The target was a DUF2383 domain-containing protein from Chitinophagaceae.

Target sequence: MFQTITIPKLHLEYNSWIAELNFCKEEIKFYERHLENIISKHKSTEITSQVEHFQNQFIRHKEVIDELKHDLHLAEKQLAAFAKDLSDAGLVNIKMDNHTKLRDAVHTQRCIFDDLKKDFRHFEASCTT

Starting minibinder sequence: SNVEDMSLEELKEEARRLHRAQVAKLGGSTDPFTKSFLRNMGKFVELVARLDELDPEERKEKVKHVKNTLKIMRQLQ

Computed backbone of the complex, before any changes:
Amino acid sequence: MFQTITIPKLHLEYNSWIAELNFCKEEIKFYERHLENIISKHKSTEITSQVEHFQNQFIRHKEVIDELKHDLHLAEKQLAAFAKDLSDAGLVNIKMDNHTKLRDAVHTQRCIFDDLKKDFRHFEASCTT
Amino acid sequence: SNVEDMSLEELKEEARRLHRAQVAKLGGSTDPFTKSFLRNMGKFVELVARLDELDPEERKEKVKHVKNTLKIMRQLQ
């Protein structure tokens, strides 16, 4: 099954996804500060354990984001090299299944991050009256 | 039709077809990346059109490159 995707569209998608991921990392910084505020106000073992859980989850998610950004930068570099010199470039390993895998990975990351934010907001509400 | 099995004339026609399709989709764009890509496709079409002007050994190597480029373009178009 072919989807109609132009090389300029792929270029725009990769750069848009990198920008989205950079914004996610800025959001995580905000949540990490919230977690510090919660632990400064609440000393119970239950709350402290939950804060540590979310801290670990945000750290792991930052690692996922960084790996995905690396893959997207590499893919964009390869695409740009191919597009620049179609007539004289060496072989560029551009595959449609790689583009599909990257799109799926961005979607999955988005879903996981949304769920993590939802879980954190429920936890935060339980701590503030 | 499989690109690997294309004759020289079929390669010329396929390159022109892909270029025309991209111009039809993107030709009104003001985006610099898109404009550069379309110019580079035009240069590629000219290279393919002149393949029969090369000596046989050089032509064989260029045809291999041209076929790889066309396979990528067909997958992404």
């Amino acid at each position: 099954m072919f989807q109609t995707i132009t090389i300029p569209k792929l270029h725009l998608e990769y750069n848009s996804w990198i920008a989205e991921l950079n914004f996610c990392k800025e959001e995580i910084k905000f949540y990490e500060r919230h977690l510090e505020n919660i632990i400064s106000k609440h000393k119970s073992t239950e709350i402290t354990s939950q804060v540590e859980h979310f801290q670990n989850q945000f750290i792991r998610h930052k690692e996922v984001i960084d790996e995905l950004k690396h893959d997207l930068h590499l893919a964009e570099k390869q695409l740009a090299a191919f597009a620049k010199d179609l007539s004289d470039a060496g072989l560029v390993n551009i595959k449609m299944d790689n583009h599909t895998k990257l799109r799926d990975a961005v979607h999955t990351q988005r879903c996981i991050f949304d769920d993590l934010k939802k879980d954190f907001r429920h936890f935060e509400a339980s701590c503030t009256t | 039709s499989n690109v690997e099995d294309m004759s020289l004339e079929e390669l010329k026609e396929e390159a022109r077809r892909l270029h025309r399709a991209q111009v039809a989709k993107l030709g009104g764009s003001t985006d610099p990346f898109t404009k550069s890509f379309l110019r580079n496709m035009g240069k590629f079409v000219e290279l393919v059109a002149r393949l029969d002007e090369l000596d046989p050994e050089e032509r064989k190597e260029k045809v291999k490159h041209v076929k790889n480029t066309l396979k990528i373009m067909r997958q992404l178009q």

All structures and binding outcomes here were computed, and none was tested by experiment.

The first design combined Q22->F in binder helix 1 with M73->L in helix 3. Its parent, the starting sequence, had no reliable pose from which to read contacts. Introduced into the binder, the pair lowered predicted affinity. The pose stayed uncertain, leaving the loss unexplained, and both mutations were dropped.

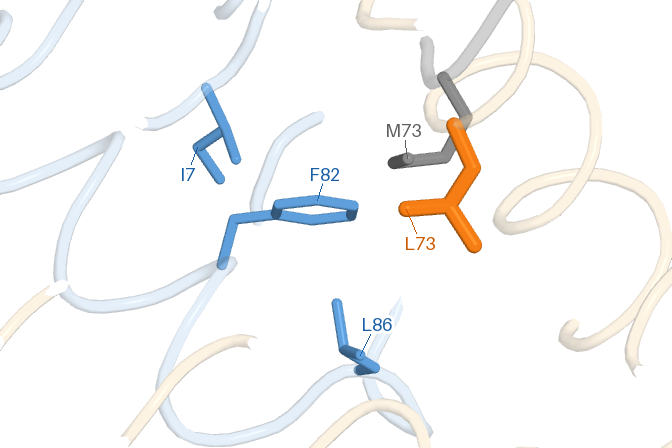
M73->L, old side chain gray and new orange, with target I7, F82 and L86 in blue. Throughout, dashed lines are the polar contacts of just the one model drawn; some don't hold up in repeat predictions, and the text doesn't count them.

The next design paired M73->L with N68->K, also in helix 3, again without known parent contacts. On the target, the prediction was improved binding. K68 lay against target A89 and G90 and hydrogen-bonded to the backbone of A89 and V92, while L73 met target F82. Lysine's reach and leucine's nonpolar packing may both have helped. This design became the parent.

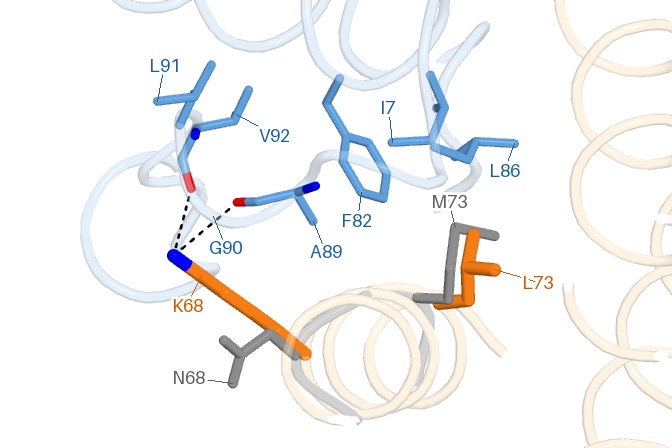
N68->K and M73->L with target F82, A89, G90 and V92.

F44->W in helix 2 came with T69->Y in helix 3. F44 had touched target L86 and S87; T69 had touched target F82 and L86, hydrogen-bonding to the latter's backbone. The pair was a large loss for predicted binding. No dependable pose remained, perhaps because the bigger rings crowded the surface around target L86.

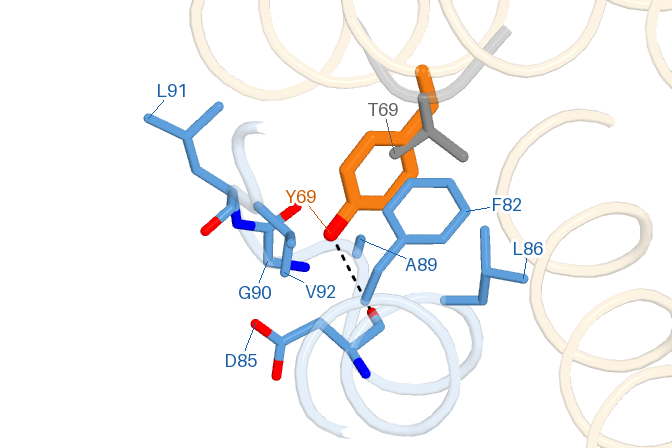
T69->Y with target F82, L86 and G90.

Q77->L changed the binder's last residue, which had only grazed target T4. When it was introduced, the modelled complex was far weaker, and its geometry became uncertain. So faint a contact did not explain so large an effect.

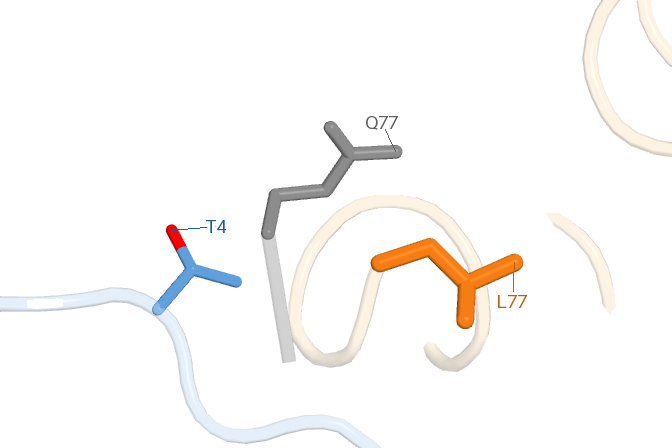
Q77->L with target T4.

Q22->L was combined with F37->I in helix 2. Q22 had brushed target T6, whereas F37 had rested on target I7, P8, A83 and L86. The predicted outcome for target engagement was a large loss, with no settled pose. Removing the broad ring seemed the likelier cause, though neither mutation was tested alone.

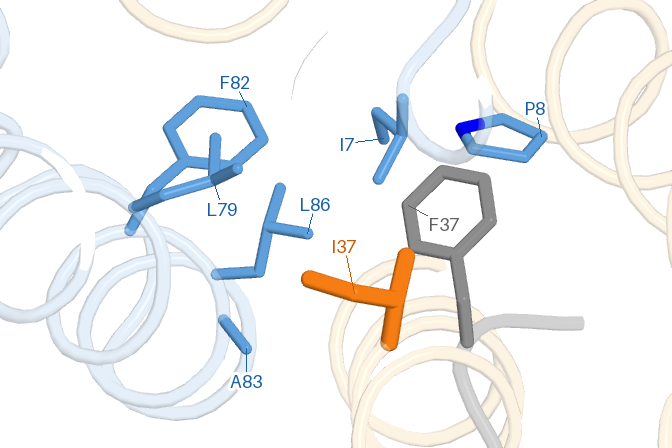
F37->I with target I7, P8, A83 and L86.

F44->S replaced the ring beside target L86 and S87, and H65->R replaced a helix 3 residue that had skimmed the target loop from S87 to G90. Together they gave a severely compromised predicted affinity. The binder could not be placed reliably, possibly because serine left target L86 uncovered, although arginine may have contributed.

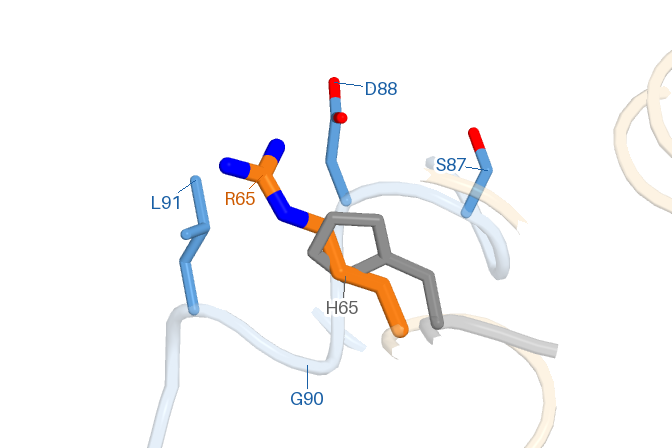
H65->R with target S87, D88, G90 and L91.

S36->M altered a helix 2 residue that had made no lasting contact. On the target, it was computed as a probable improvement. M36 reached target A83 and K84, suggesting that a long nonpolar chain bridged a gap serine could not. Nearby, binder F33, N40 and K43 gained target A80, L86 and S87, respectively, while binder F37, N40 and F44 lost packing against target A83, K84 and S87. This design became the parent.

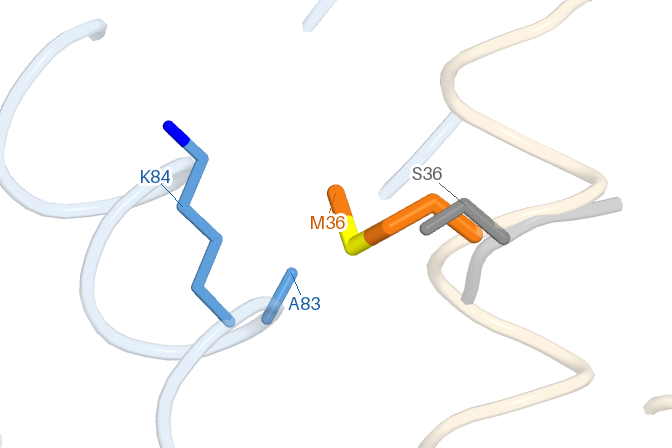
S36->M with target A83 and K84.

F33->D replaced a helix 2 ring nestled among target I7, P8, H11, A80 and A83. The mutation was a large loss for predicted binding and left no trustworthy pose. A short, charged side chain probably could neither fill this mostly nonpolar site nor repay the cost of shedding its water.

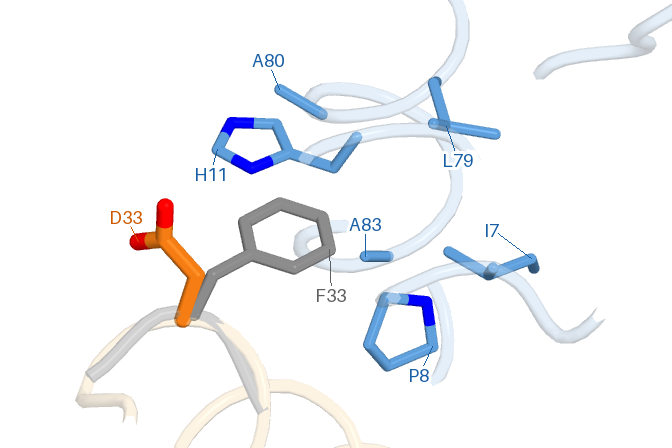
F33->D, laid onto the parent's pose, with target I7, P8, H11, A80 and A83.

K68->L was paired with Q77->N. In this parent, K68 had no persistent contact, and Q77 made a backbone hydrogen bond with target T4. When both were introduced, the modelled complex was about as tight as before. L68 also found no steady partner, and N77 lightly touched target T4 and I5. Lysine thus appeared dispensable in this setting, but the parent was kept.

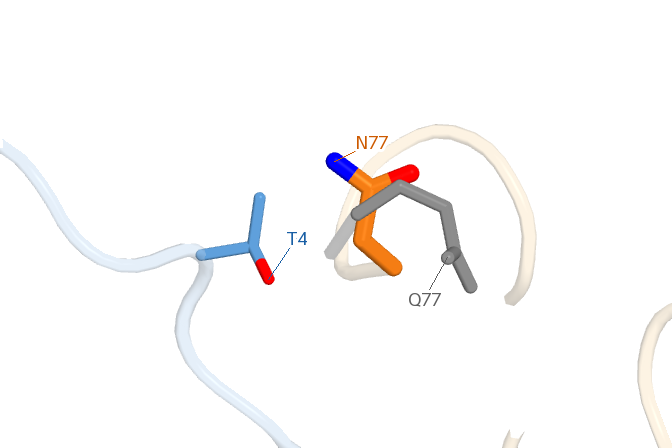
Q77->N with target T4.

F33->I put a branched aliphatic residue in place of the ring between target I7, P8 and H11 on one side and A80 and A83 on the other. The expected outcome for engagement was a large loss. The pose became unreliable, suggesting that hydrophobicity was insufficient without phenylalanine's size and flat shape.

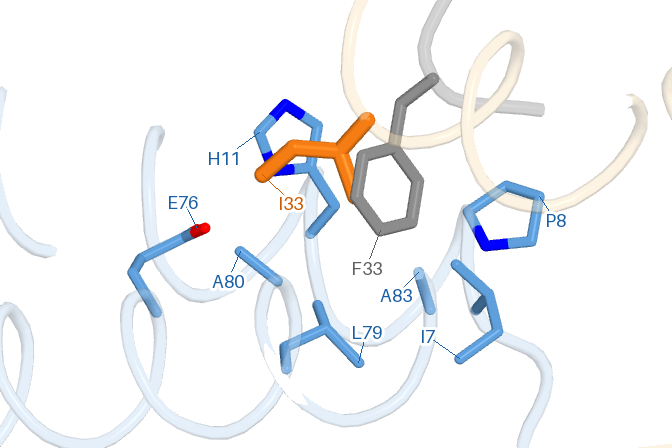
F33->I with target I7, P8, H11, A80 and A83.

F33->V changed that same ring, while M36->V shortened the side chain lying on target A83 and K84. Introduced together, they sharply reduced predicted affinity, and no clear pose emerged. Valine probably reached too little of either site, though the other position 33 results suggested that losing the ring could have sufficed.

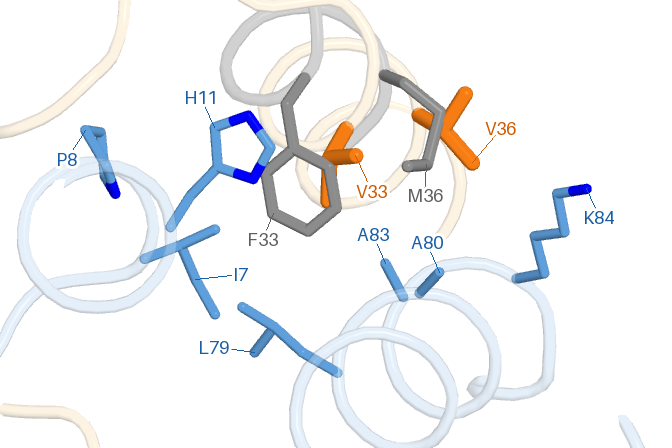
F33->V and M36->V with target I7, P8, H11, A83 and K84.

N40->F and L47->Y both lay in helix 2. N40 had hydrogen-bonded to the backbone of target A83 and K84 and touched L86; L47 had touched target D88 and A89. On the target, the forecast was severe impairment, without a credible pose. Phenylalanine could not supply asparagine's side-chain hydrogen bonds, and either ring may have been too bulky.

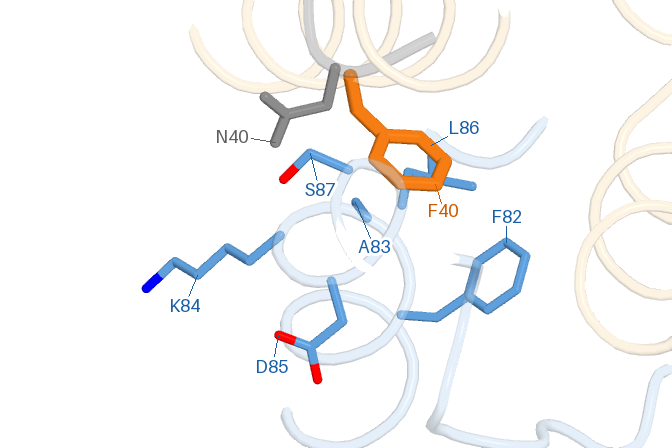
N40->F, laid onto the parent's pose, with target A83, K84 and L86.

F33->Y added a hydroxyl to the ring contacting target I7, P8, H11, A80 and A83, and H65->V replaced a residue now resting on target A89 and L91. The pair was a large loss for computed binding, and placement became uncertain. Burying the hydroxyl may have been costly, but valine's share could not be separated.

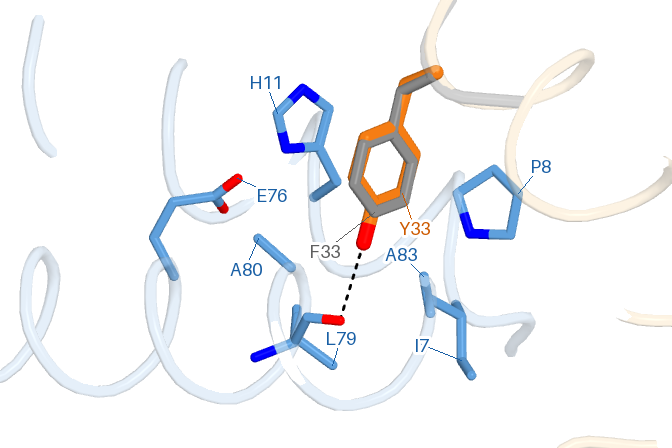
F33->Y with target I7, P8, H11, A80 and A83.

M36->Y was combined with L47->V. M36 had covered target A83 and K84, and L47 target D88 and A89. With both introduced, the predicted complex was weaker. Y36 kept methionine's partners, but V47 only skimmed target S87 and A89. Binder N40 lost its hydrogen bond to target K84 and binder Q75 left target M96, although binder L76 gained target I5. Looser seating of helix 2 was a plausible cause.

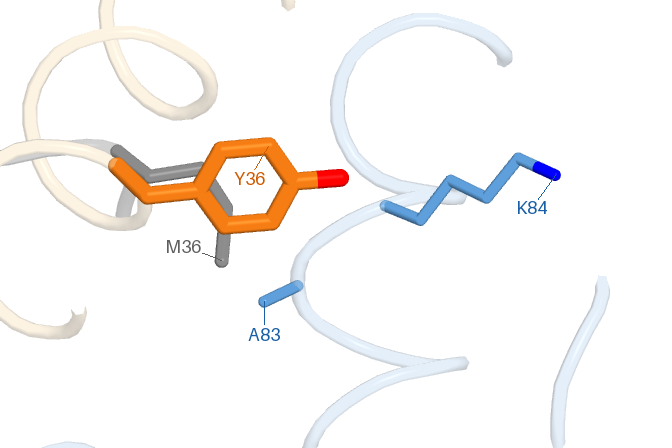
M36->Y with target A83 and K84.

H65->K came with L76->F in the binder's terminal loop. H65 had contacted target A89 and L91, and L76 target I7 and M96. The predicted outcome for engagement was a large improvement. K65 retained only target A89, whereas F76 spread across target I7, L10, I94, K95 and M96. The ring plausibly filled a largely hydrophobic hollow better than leucine, though its effect was not isolated. This design became the parent.

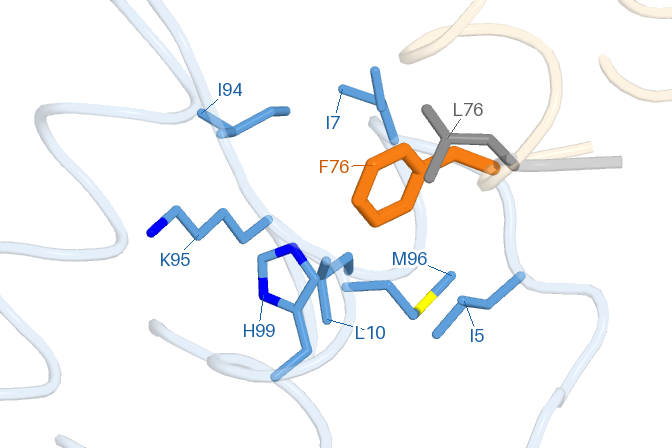
L76->F with target I7, L10, I94, K95 and M96.

F44->V and I72->V shortened side chains in helices 2 and 3. F44 had touched target L86, and I72 target F82 and I94. In the binder, the pair gave a lower predicted affinity. Both valines kept those partners. Binder K65 traded target A89 for a salt bridge to D88, and binder T69 gained packing and a backbone hydrogen bond at target L86, which binder L73 no longer reached. Thinner nonpolar packing may have outweighed the new polar contacts.

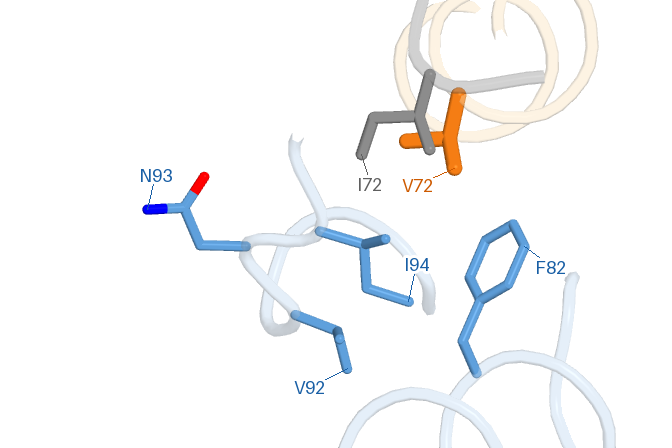
I72->V with target F82 and I94.

K68->E reversed a charge beside target N93, and F76->L removed the ring from target I7, L10, I94, K95 and M96. On the target, the prediction was much poorer binding. E68 held no stable contact, L76 kept only target I7 and L10, and binder L73 lost target L86. This fitted an important role for the ring, although glutamate may also have hurt.

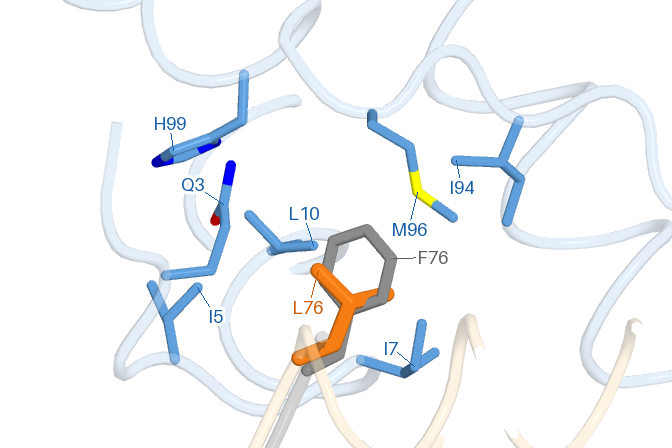
F76->L with target I7, L10, I94 and M96.

F33->Y and F76->L changed two rings that shared target I7, the former extending toward target A80 and A83, the latter toward target I94 and M96. The combination was a large loss for predicted binding. No convincing pose survived, possibly because both nonpolar anchors were disturbed at once.

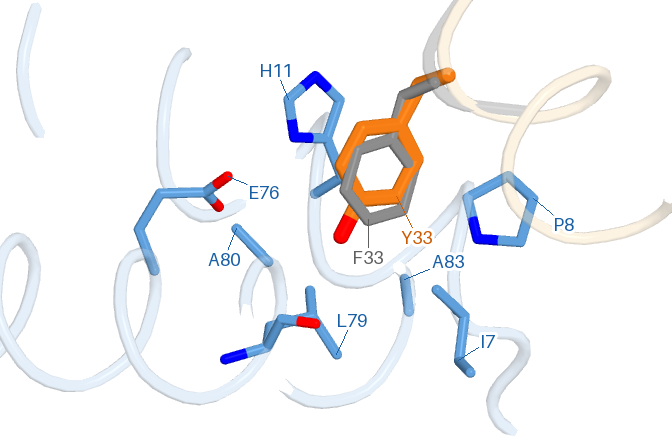
F33->Y with target I7, P8, H11, A80 and A83.

The best design carried S36->M, H65->K, N68->K, M73->L and L76->F. It had a confidently modelled interface and was predicted to bind far better than the start.

Its sequence: SNVEDMSLEELKEEARRLHRAQVAKLGGSTDPFTKMFLRNMGKFVELVARLDELDPEERKEKVKKVKKTLKILRQFQ

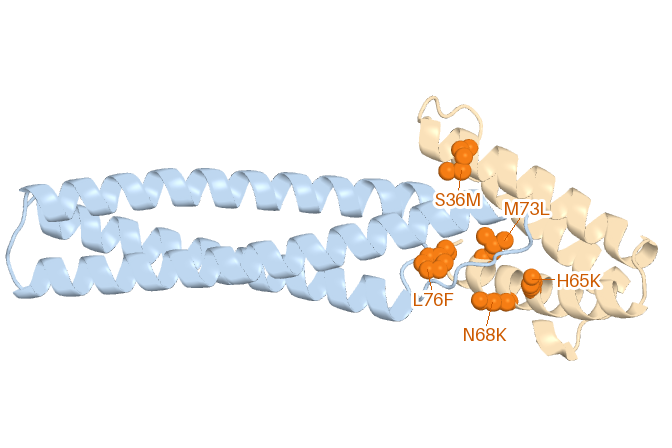
The whole final complex, target pale blue and binder pale orange, with side chains that differ from the start as orange spheres.

Overall, the predictions favored a binder that covered the target's nonpolar surface with closely fitting side chains. The clearest preference was for phenylalanine at binder position 33, against target I7, P8, H11, A80 and A83; methionine at 36, reaching target A83 and K84, also helped on its own. Paired mutations supported, less directly, phenylalanine at 76 beside target I7, L10 and I94 to M96, and substantial hydrophobic residues around target F82 and L86: binder F37, F44, I72 and L73. Compact polar residues, binder N40 and T69, supplied hydrogen bonds to the target backbone. The lysines at 65 and 68 arrived in improved designs, but neither was shown to be necessary.

The predictions disfavored aspartate or smaller aliphatic residues at binder position 33 and leucine at 77. Designs also fared worse when their mutations included tyrosine at 33, large rings at 40 or 69, glutamate at 68, or replacement of phenylalanine at 37, 44 or 76.